Student: How does a binder grip a site where greasy leucine and tryptophan side chains lie among polar backbone groups, a lysine and an aspartate? Here the target is a DUF4174 domain-containing protein from Rhodobacterales, and the binder is a nanobody, numbered sequentially along its chain.

Target: MTRILAFVLSALIPLSAMAQDTGATDAAPPLIQPATDMTLSGFLWLNRPVVVFADTPNDPRYIDQIAMLRAEAARLTERDVLVLTDTDPGARSPVRQKLRPRGFQIVLIDKDGTVALRRPSPQSVREITRSIDKTPLRQREVEERRAAPSE

Starting nanobody: EVQLVESGGGLVKPGGSLRLSCAASGFTLSTYLNAWFRQAPGKEREFVSAISRGGNTNYADSVKGRFTISRDNAKNSLYLQMNSLRAEDTAVYYCAAVDDLFGNARDPENYDYWGQGTLVTVSS

Predicted starting complex, target first:
């Protein structure tokens, strides 16, 4: 089998993170990542955070929600979505302190910082993208992309 | 303690330029969301421009293309370069900051720290 070329960019970066490189990968952040010490203001005018809260990683609603998001990742990435997870209330992450969820909750925050959707049950990618697509901000993005040459 | 102090306001003719400065003390400005708001007499305070922790900028439609927000981390200062000034730009201009925004970044109620304001008058 052809060796996957991906690892290949291999010997460059001792620091983790960075880049990982690891080959040809463009160090784009993963779609789904733990919230940890991140703040909502770090995403302004860049991304739409979808924050998924649960009290434990074993919550069936959390598991279902994450599976739905992974299954249609491209539709989320097209809209600059990043998914932040928080399954440990005791860690008191900054996003949990601001949003103050109880139990399972999914929260969509638009690029301007507004809460566009907040629900106590899992939401499909279709529901999430419809919530994004009806906003004036998304409508302007789509118009600007139509008017511009290919990116 | 956190302080924001604006300067650079004054009287200028239409079509002119001014540069506002906001010096921050008691915190590192670049770890906060920073914004300019303005308030004309008898009007509500309105959003002018903001710069995120990552350096991404946003502008009110009424100033886009004429005003430029910037930040100098070495001087811990925020700036607003205002070009092509118009009479309707006359207002007290405020520097604002918040460490962890919750809500719309254009809503002044979502900012915790404010300067005293500097007056800009655009008049013949």
């Amino acid at each position: 089998m052809t060796r996957i070329l991906a690892f290949v960019l291999s010997a460059l970066i001792p620091l983790s993170a960075m880049a990982q490189d690891t080959g040809a990968t463009d160090a784009a952040p993963p779609l789904i990542q733990p919230a940890t010490d991140m703040t909502l203001s770090g995403f302004l005018w860049l991304n739409r955070p979808v924050v998924v809260f649960a009290d434990t990683p074993n919550d069936p609603r959390y598991i279902d929600q994450i599976a739905m998001l992974r299954a249609e990742a491209a539709r989320l990435t097209e809209r600059d979505v990043l998914v932040l997870t928080d399954t440990d209330p005791g860690a008191r992450s900054p996003v949990r302190q601001k949003l103050r969820p109880r139990g399972f909750q999914i929260v969509l925050i638009d690029k301007d910082g507004t809460v566009a959707l907040r629900r106590p049950s899992p939401q499909s990618v279709r529901e999430i993208t419809r919530s994004i697509d009806k906003t004036p901000l998304r409508q302007r993005e789509v118009e600007e992309r139509r008017a511009a040459p290919s990116e | 303690e956190v302080q924001l102090v604006e300067s650079g306001g004054g009287l200028v003719k239409p079509g002119g330029s001014l540069r506002l400065s906001c010096a921050a003390s008691g915190f590192t400005l670049s770890t906060y969301l920073n914004a300019w708001f303005r308030q004309a007499p008898g009007k509500e305070r309105e959003f002018v421009s903001a710069i995120s922790r990552g350096g991404n900028t946003n502008y009110a439609d009424s100033v886009k293309g004429r005003f430029t927000i910037s930040r100098d981390n070495a001087k811990n200062s925020l700036y607003l370069q205002m070009n092509s000034l118009r009479a309707e730009d006359t207002a007290v201009y405020y520097c604002a900051a918040v460490d962890d925004l919750f809500g719309n970044a254009r809503d002044p109620e979502n900012y915790d720290y404010w300067g005293q304001g500097t007056l800009v008058t655009v008049s013949s």

Tutor: It has to cover nonpolar surface without stranding polar groups away from water. Every structure and binding effect we discuss is predicted, not measured.

Student: In the binder's CDR3, D100 touches target T39 and K98, while G103 shares a backbone hydrogen bond with target G113. How should D100H+G103Y rank against the start?

Tutor: Far below it in predicted binding, with no reliable placement on the target. Losing either the charge or glycine's flexibility could be responsible.

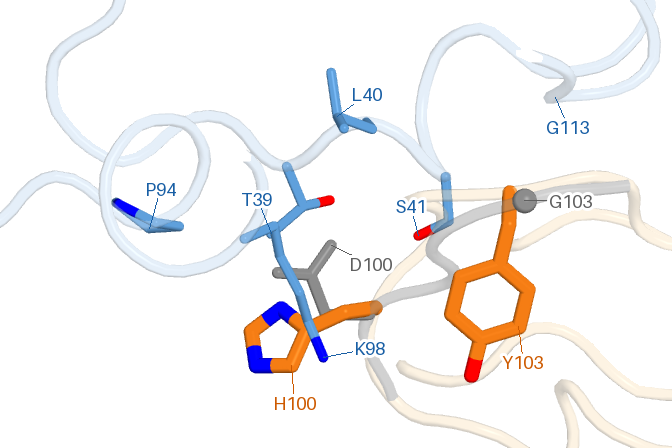
D100H+G103Y overlaid on the parent's pose, with old side chains gray, new ones orange and target residues, including T39, K98 and G113, blue. These views use one predicted model apiece and draw its polar contacts as dashes; some don't hold up in repeat predictions, and the text doesn't count them.

Student: Binder D99 grazes target S41, and L101 rests against target L44. How does D99M+L101P look for binding?

Tutor: Very poor; predicted binding deteriorates sharply, and no clear complex emerges. Proline may distort CDR3, but the methionine could also contribute.

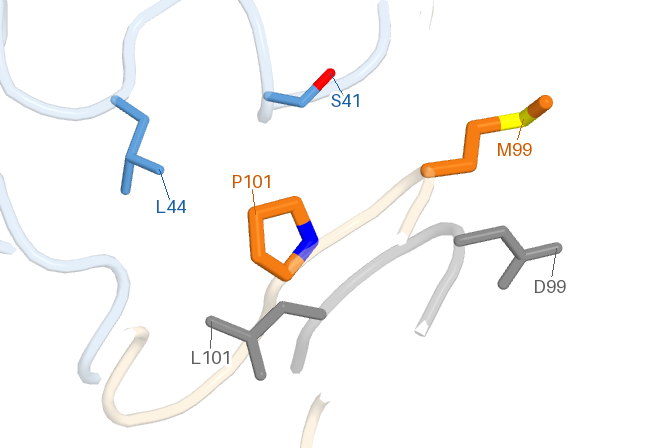
D99M+L101P beside target S41 and L44.

Student: Binder N56 skims target L44, W45 and L46. A105 touches the first two and bonds to the backbone of target D112. Should I prioritize N56G+A105R?

Tutor: No, expected binding falls, and the docking becomes uncertain. Arginine may suit that nonpolar patch badly, though this variant doesn't isolate it.

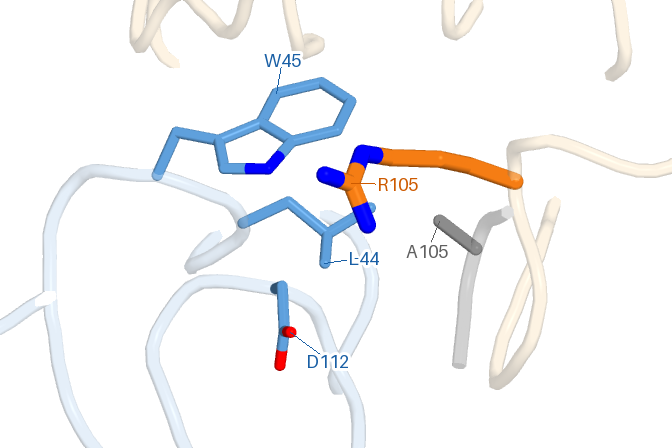
A105R with target L44, W45 and D112.

Student: How does A105P, changing that same alanine alone, rank?

Tutor: Below the parent sequence in the predictions, without a trustworthy arrangement. Proline lacks an amide hydrogen and restricts the backbone, so it may disrupt the bond to target D112.

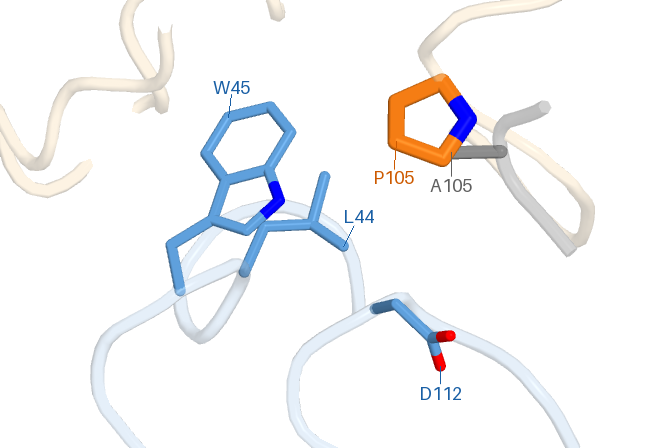
A105P with target L44, W45 and D112.

Student: R53, in CDR2, hydrogen-bonds to target T39, and G103 pairs with target G113. How does R53F+G103R look?

Tutor: Very poor; computed binding drops steeply. There is no dependable interface to inspect, and either mutation might be the cause.

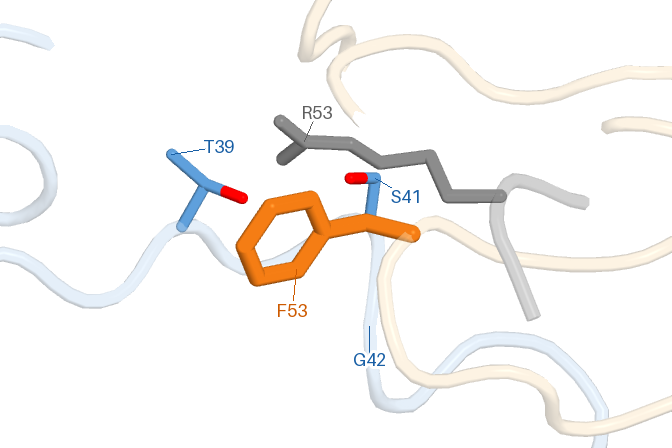
R53F near target T39, S41 and G42.

Student: Should I prioritize R53P, which also replaces the arginine bonded to target T39?

Tutor: Yes, predicted binding rises greatly, and this becomes the parent sequence. P53 sits against target S41. In CDR3, D100 gains a hydrogen bond to the backbone of target L40, and the L101 backbone gains one to S41. A compact, rigid residue may let both loops settle against that helix.

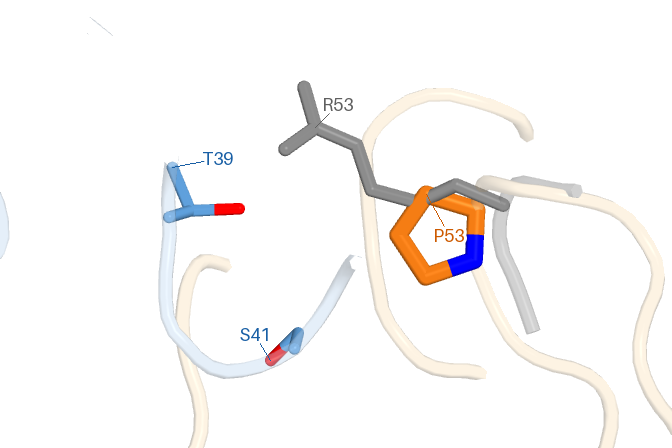
R53P beside target T39 and S41.

Student: Binder F102 now lies against target K98, L99 and V115. Where does F102K rank?

Tutor: Far below the parent sequence, as modelled. K102 only brushes K98. Binder D100 gains a salt bridge to K98, and L101 a backbone hydrogen bond, but D100 loses its hold on target T39, L40 and S41. A positive charge beside K98 probably unsettles the loop.

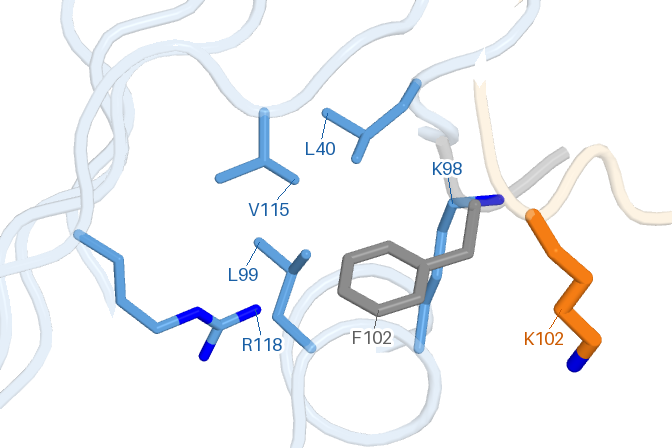
F102K among target K98, L99 and V115.

Student: Binder G54 has no lasting contact, while L101 touches target L44 and bonds to S41. How does G54V+L101V look?

Tutor: Promising: predicted binding improves, and both mutations carry forward. V54 meets target G42. V101 keeps the S41 bond and nestles against target L40, S41 and L44, while D100 also presses on L40. Closer packing is a plausible reason, though neither valine can be credited alone.

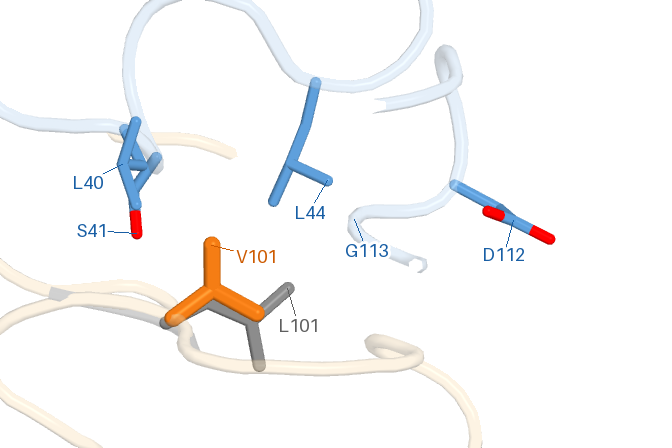
L101V with target L40, S41 and L44.

Student: Binder S52 lies against target W45. Should I prioritize S52D?

Tutor: No, expected binding falls a long way, leaving the bound geometry unresolved. Burying a carboxylate against tryptophan would probably cost it water without supplying a compensating charge.

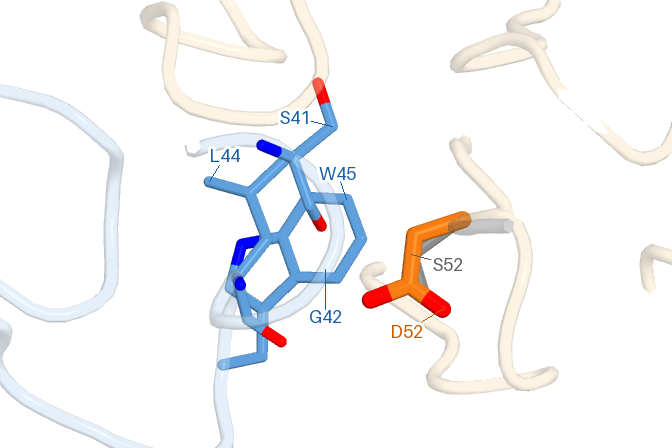
S52D overlaid on the parent's pose near target L44 and W45.

Student: How does G103A rank, given that glycine's backbone bond to target G113?

Tutor: Far below the parent sequence in computed binding, with no convincing fit. Even a methyl group is too much, suggesting tight space or a backbone shape that favors glycine. That could also explain the earlier variants containing G103Y and G103R.

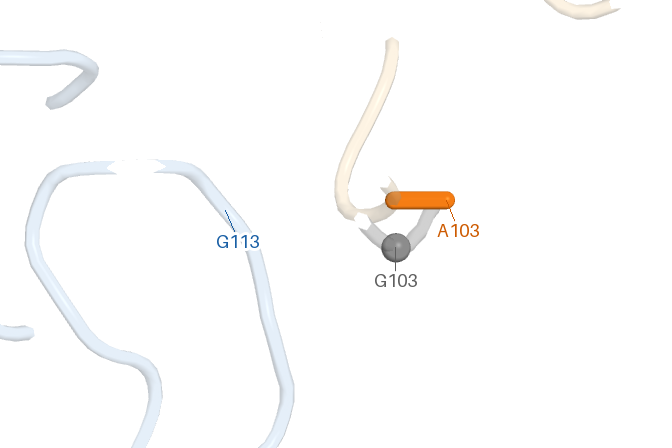
G103A beside target G113.

Student: In the current parent sequence, F102 touches target K98 and L99. How does F102A look?

Tutor: Promising: modelled binding improves, so the alanine stays. A102 still touches K98, but the L99 contact goes, and binder V101 loses its packing and bond with target S41. These contacts don't explain the gain. They do suggest that F102K suffers from the added lysine more than the missing ring.

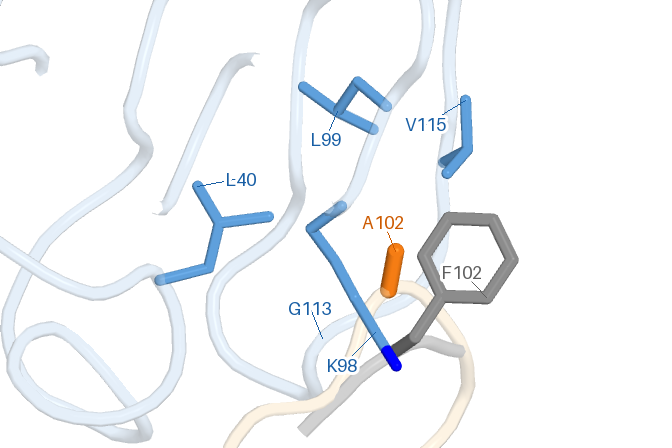
F102A near target K98, L99 and V115.

Student: Binder V101 now only skirts target L40, S41, L44 and K98, and G103 still bonds to G113. Should I prioritize V101M+G103Y?

Tutor: No, predicted binding falls heavily, and the nanobody's position is unclear. Replacing the glycine could be enough, so we learn little about methionine.

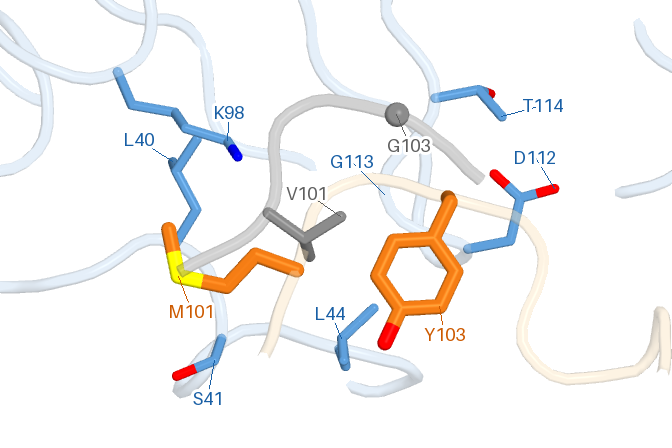
V101M+G103Y with target L40, L44 and G113.

Student: L33, in CDR1, covers target L44 and W45, while A102 meets K98. Where does L33P+A102P rank?

Tutor: Far below the parent sequence, by prediction, with no settled binding mode. Either proline could bend its backbone unfavorably, and losing leucine may uncover the nonpolar patch.

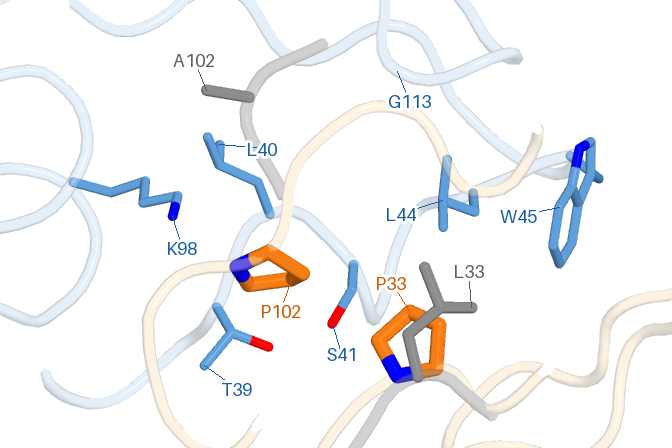
L33P+A102P overlaid on the parent's pose near target L44, W45 and K98.

Student: Binder D100 touches target T39 and L40, and hydrogen-bonds to the L40 and S41 backbones and the S41 side chain. Its own backbone bonds to K98. How does D100M look?

Tutor: Poor; computed binding deteriorates. M100 contacts target T39, L40, P94 and K98 and keeps the K98 bond, while binder D99 gains a backbone bond to S41. That apparently cannot repay the loss of the carboxylate's hydrogen bonds.

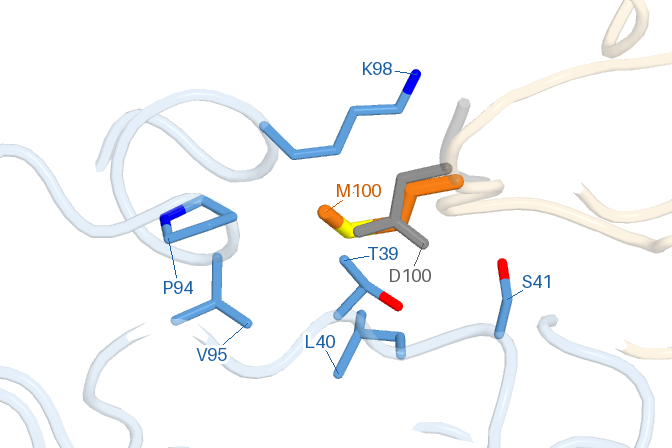
D100M among target T39, L40, S41, P94 and K98.

Student: Binder I51 scarcely reaches target W45. Should I prioritize I51F?

Tutor: There's no particular reason to; expected binding is about unchanged, and the parent sequence keeps isoleucine. F51 makes no persistent target contact, probably because it points away from the interface.

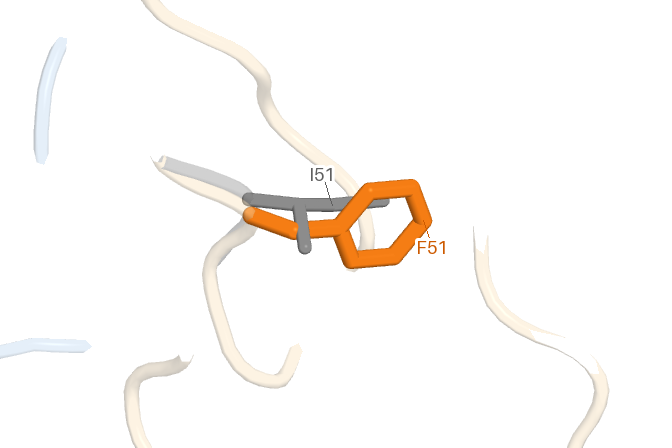
I51F, with no target residue close enough to draw.

Student: Binder A102 touches target K98, and N104 lightly brushes D112, G113 and T114. How does A102I+N104S rank?

Tutor: Below the parent sequence in predicted binding. I102 reaches target L40, K98 and L99, S104 keeps the same faint contacts, and V101 regains its bond to S41. The contacts don't account for the decline, and either mutation could cause it.

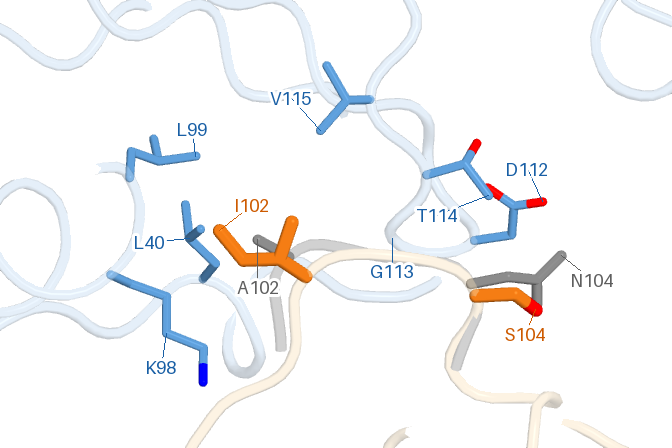
A102I+N104S near target K98, L99, D112 and T114.

Student: How does S52F look, replacing the serine against target W45?

Tutor: Very poor; modelled binding deteriorates greatly, and no credible complex forms. Since aspartate also fares badly, this spot probably has room only for something small and uncharged.

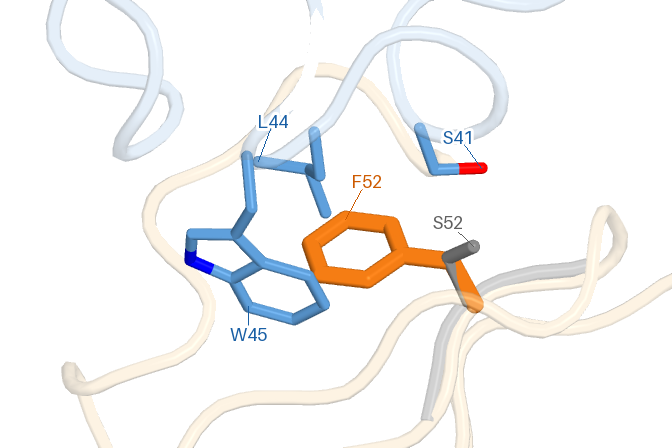
S52F overlaid on the parent's pose beside target S41, L44 and W45.

Student: Which design comes out best overall?

Tutor: The one carrying R53P+G54V+L101V+F102A. It is predicted to bind far better than the start, with a confidently modelled interface.

Final nanobody: EVQLVESGGGLVKPGGSLRLSCAASGFTLSTYLNAWFRQAPGKEREFVSAISPVGNTNYADSVKGRFTISRDNAKNSLYLQMNSLRAEDTAVYYCAAVDDVAGNARDPENYDYWGQGTLVTVSS

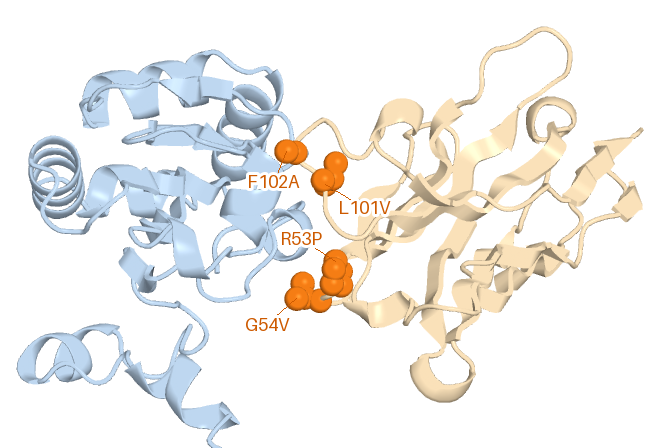
The final complex, with the target pale blue, the binder pale orange and side chains that differ from the start as orange spheres.

Student: So what does this target want from a binder?

Tutor: The predictions favor covering target L44 and W45 with modestly sized, uncharged side chains: binder L33, A50, S52, N58 and A105, with N56 bonding to the L44 backbone. Beside target S41 and G42 they favor P53 and V54, although V54 is supported only together with V101.

In CDR3, they favor aspartate at 100 for hydrogen bonds to target L40 and S41, and alanine at 102 beside K98. Glycine at 103 and alanine at 105 supply backbone bonds to target G113 and D112. The predictions argue against charge or bulk at 52, lysine at 102, replacing G103, proline at 105, and trading D100's hydrogen bonds for nonpolar contact.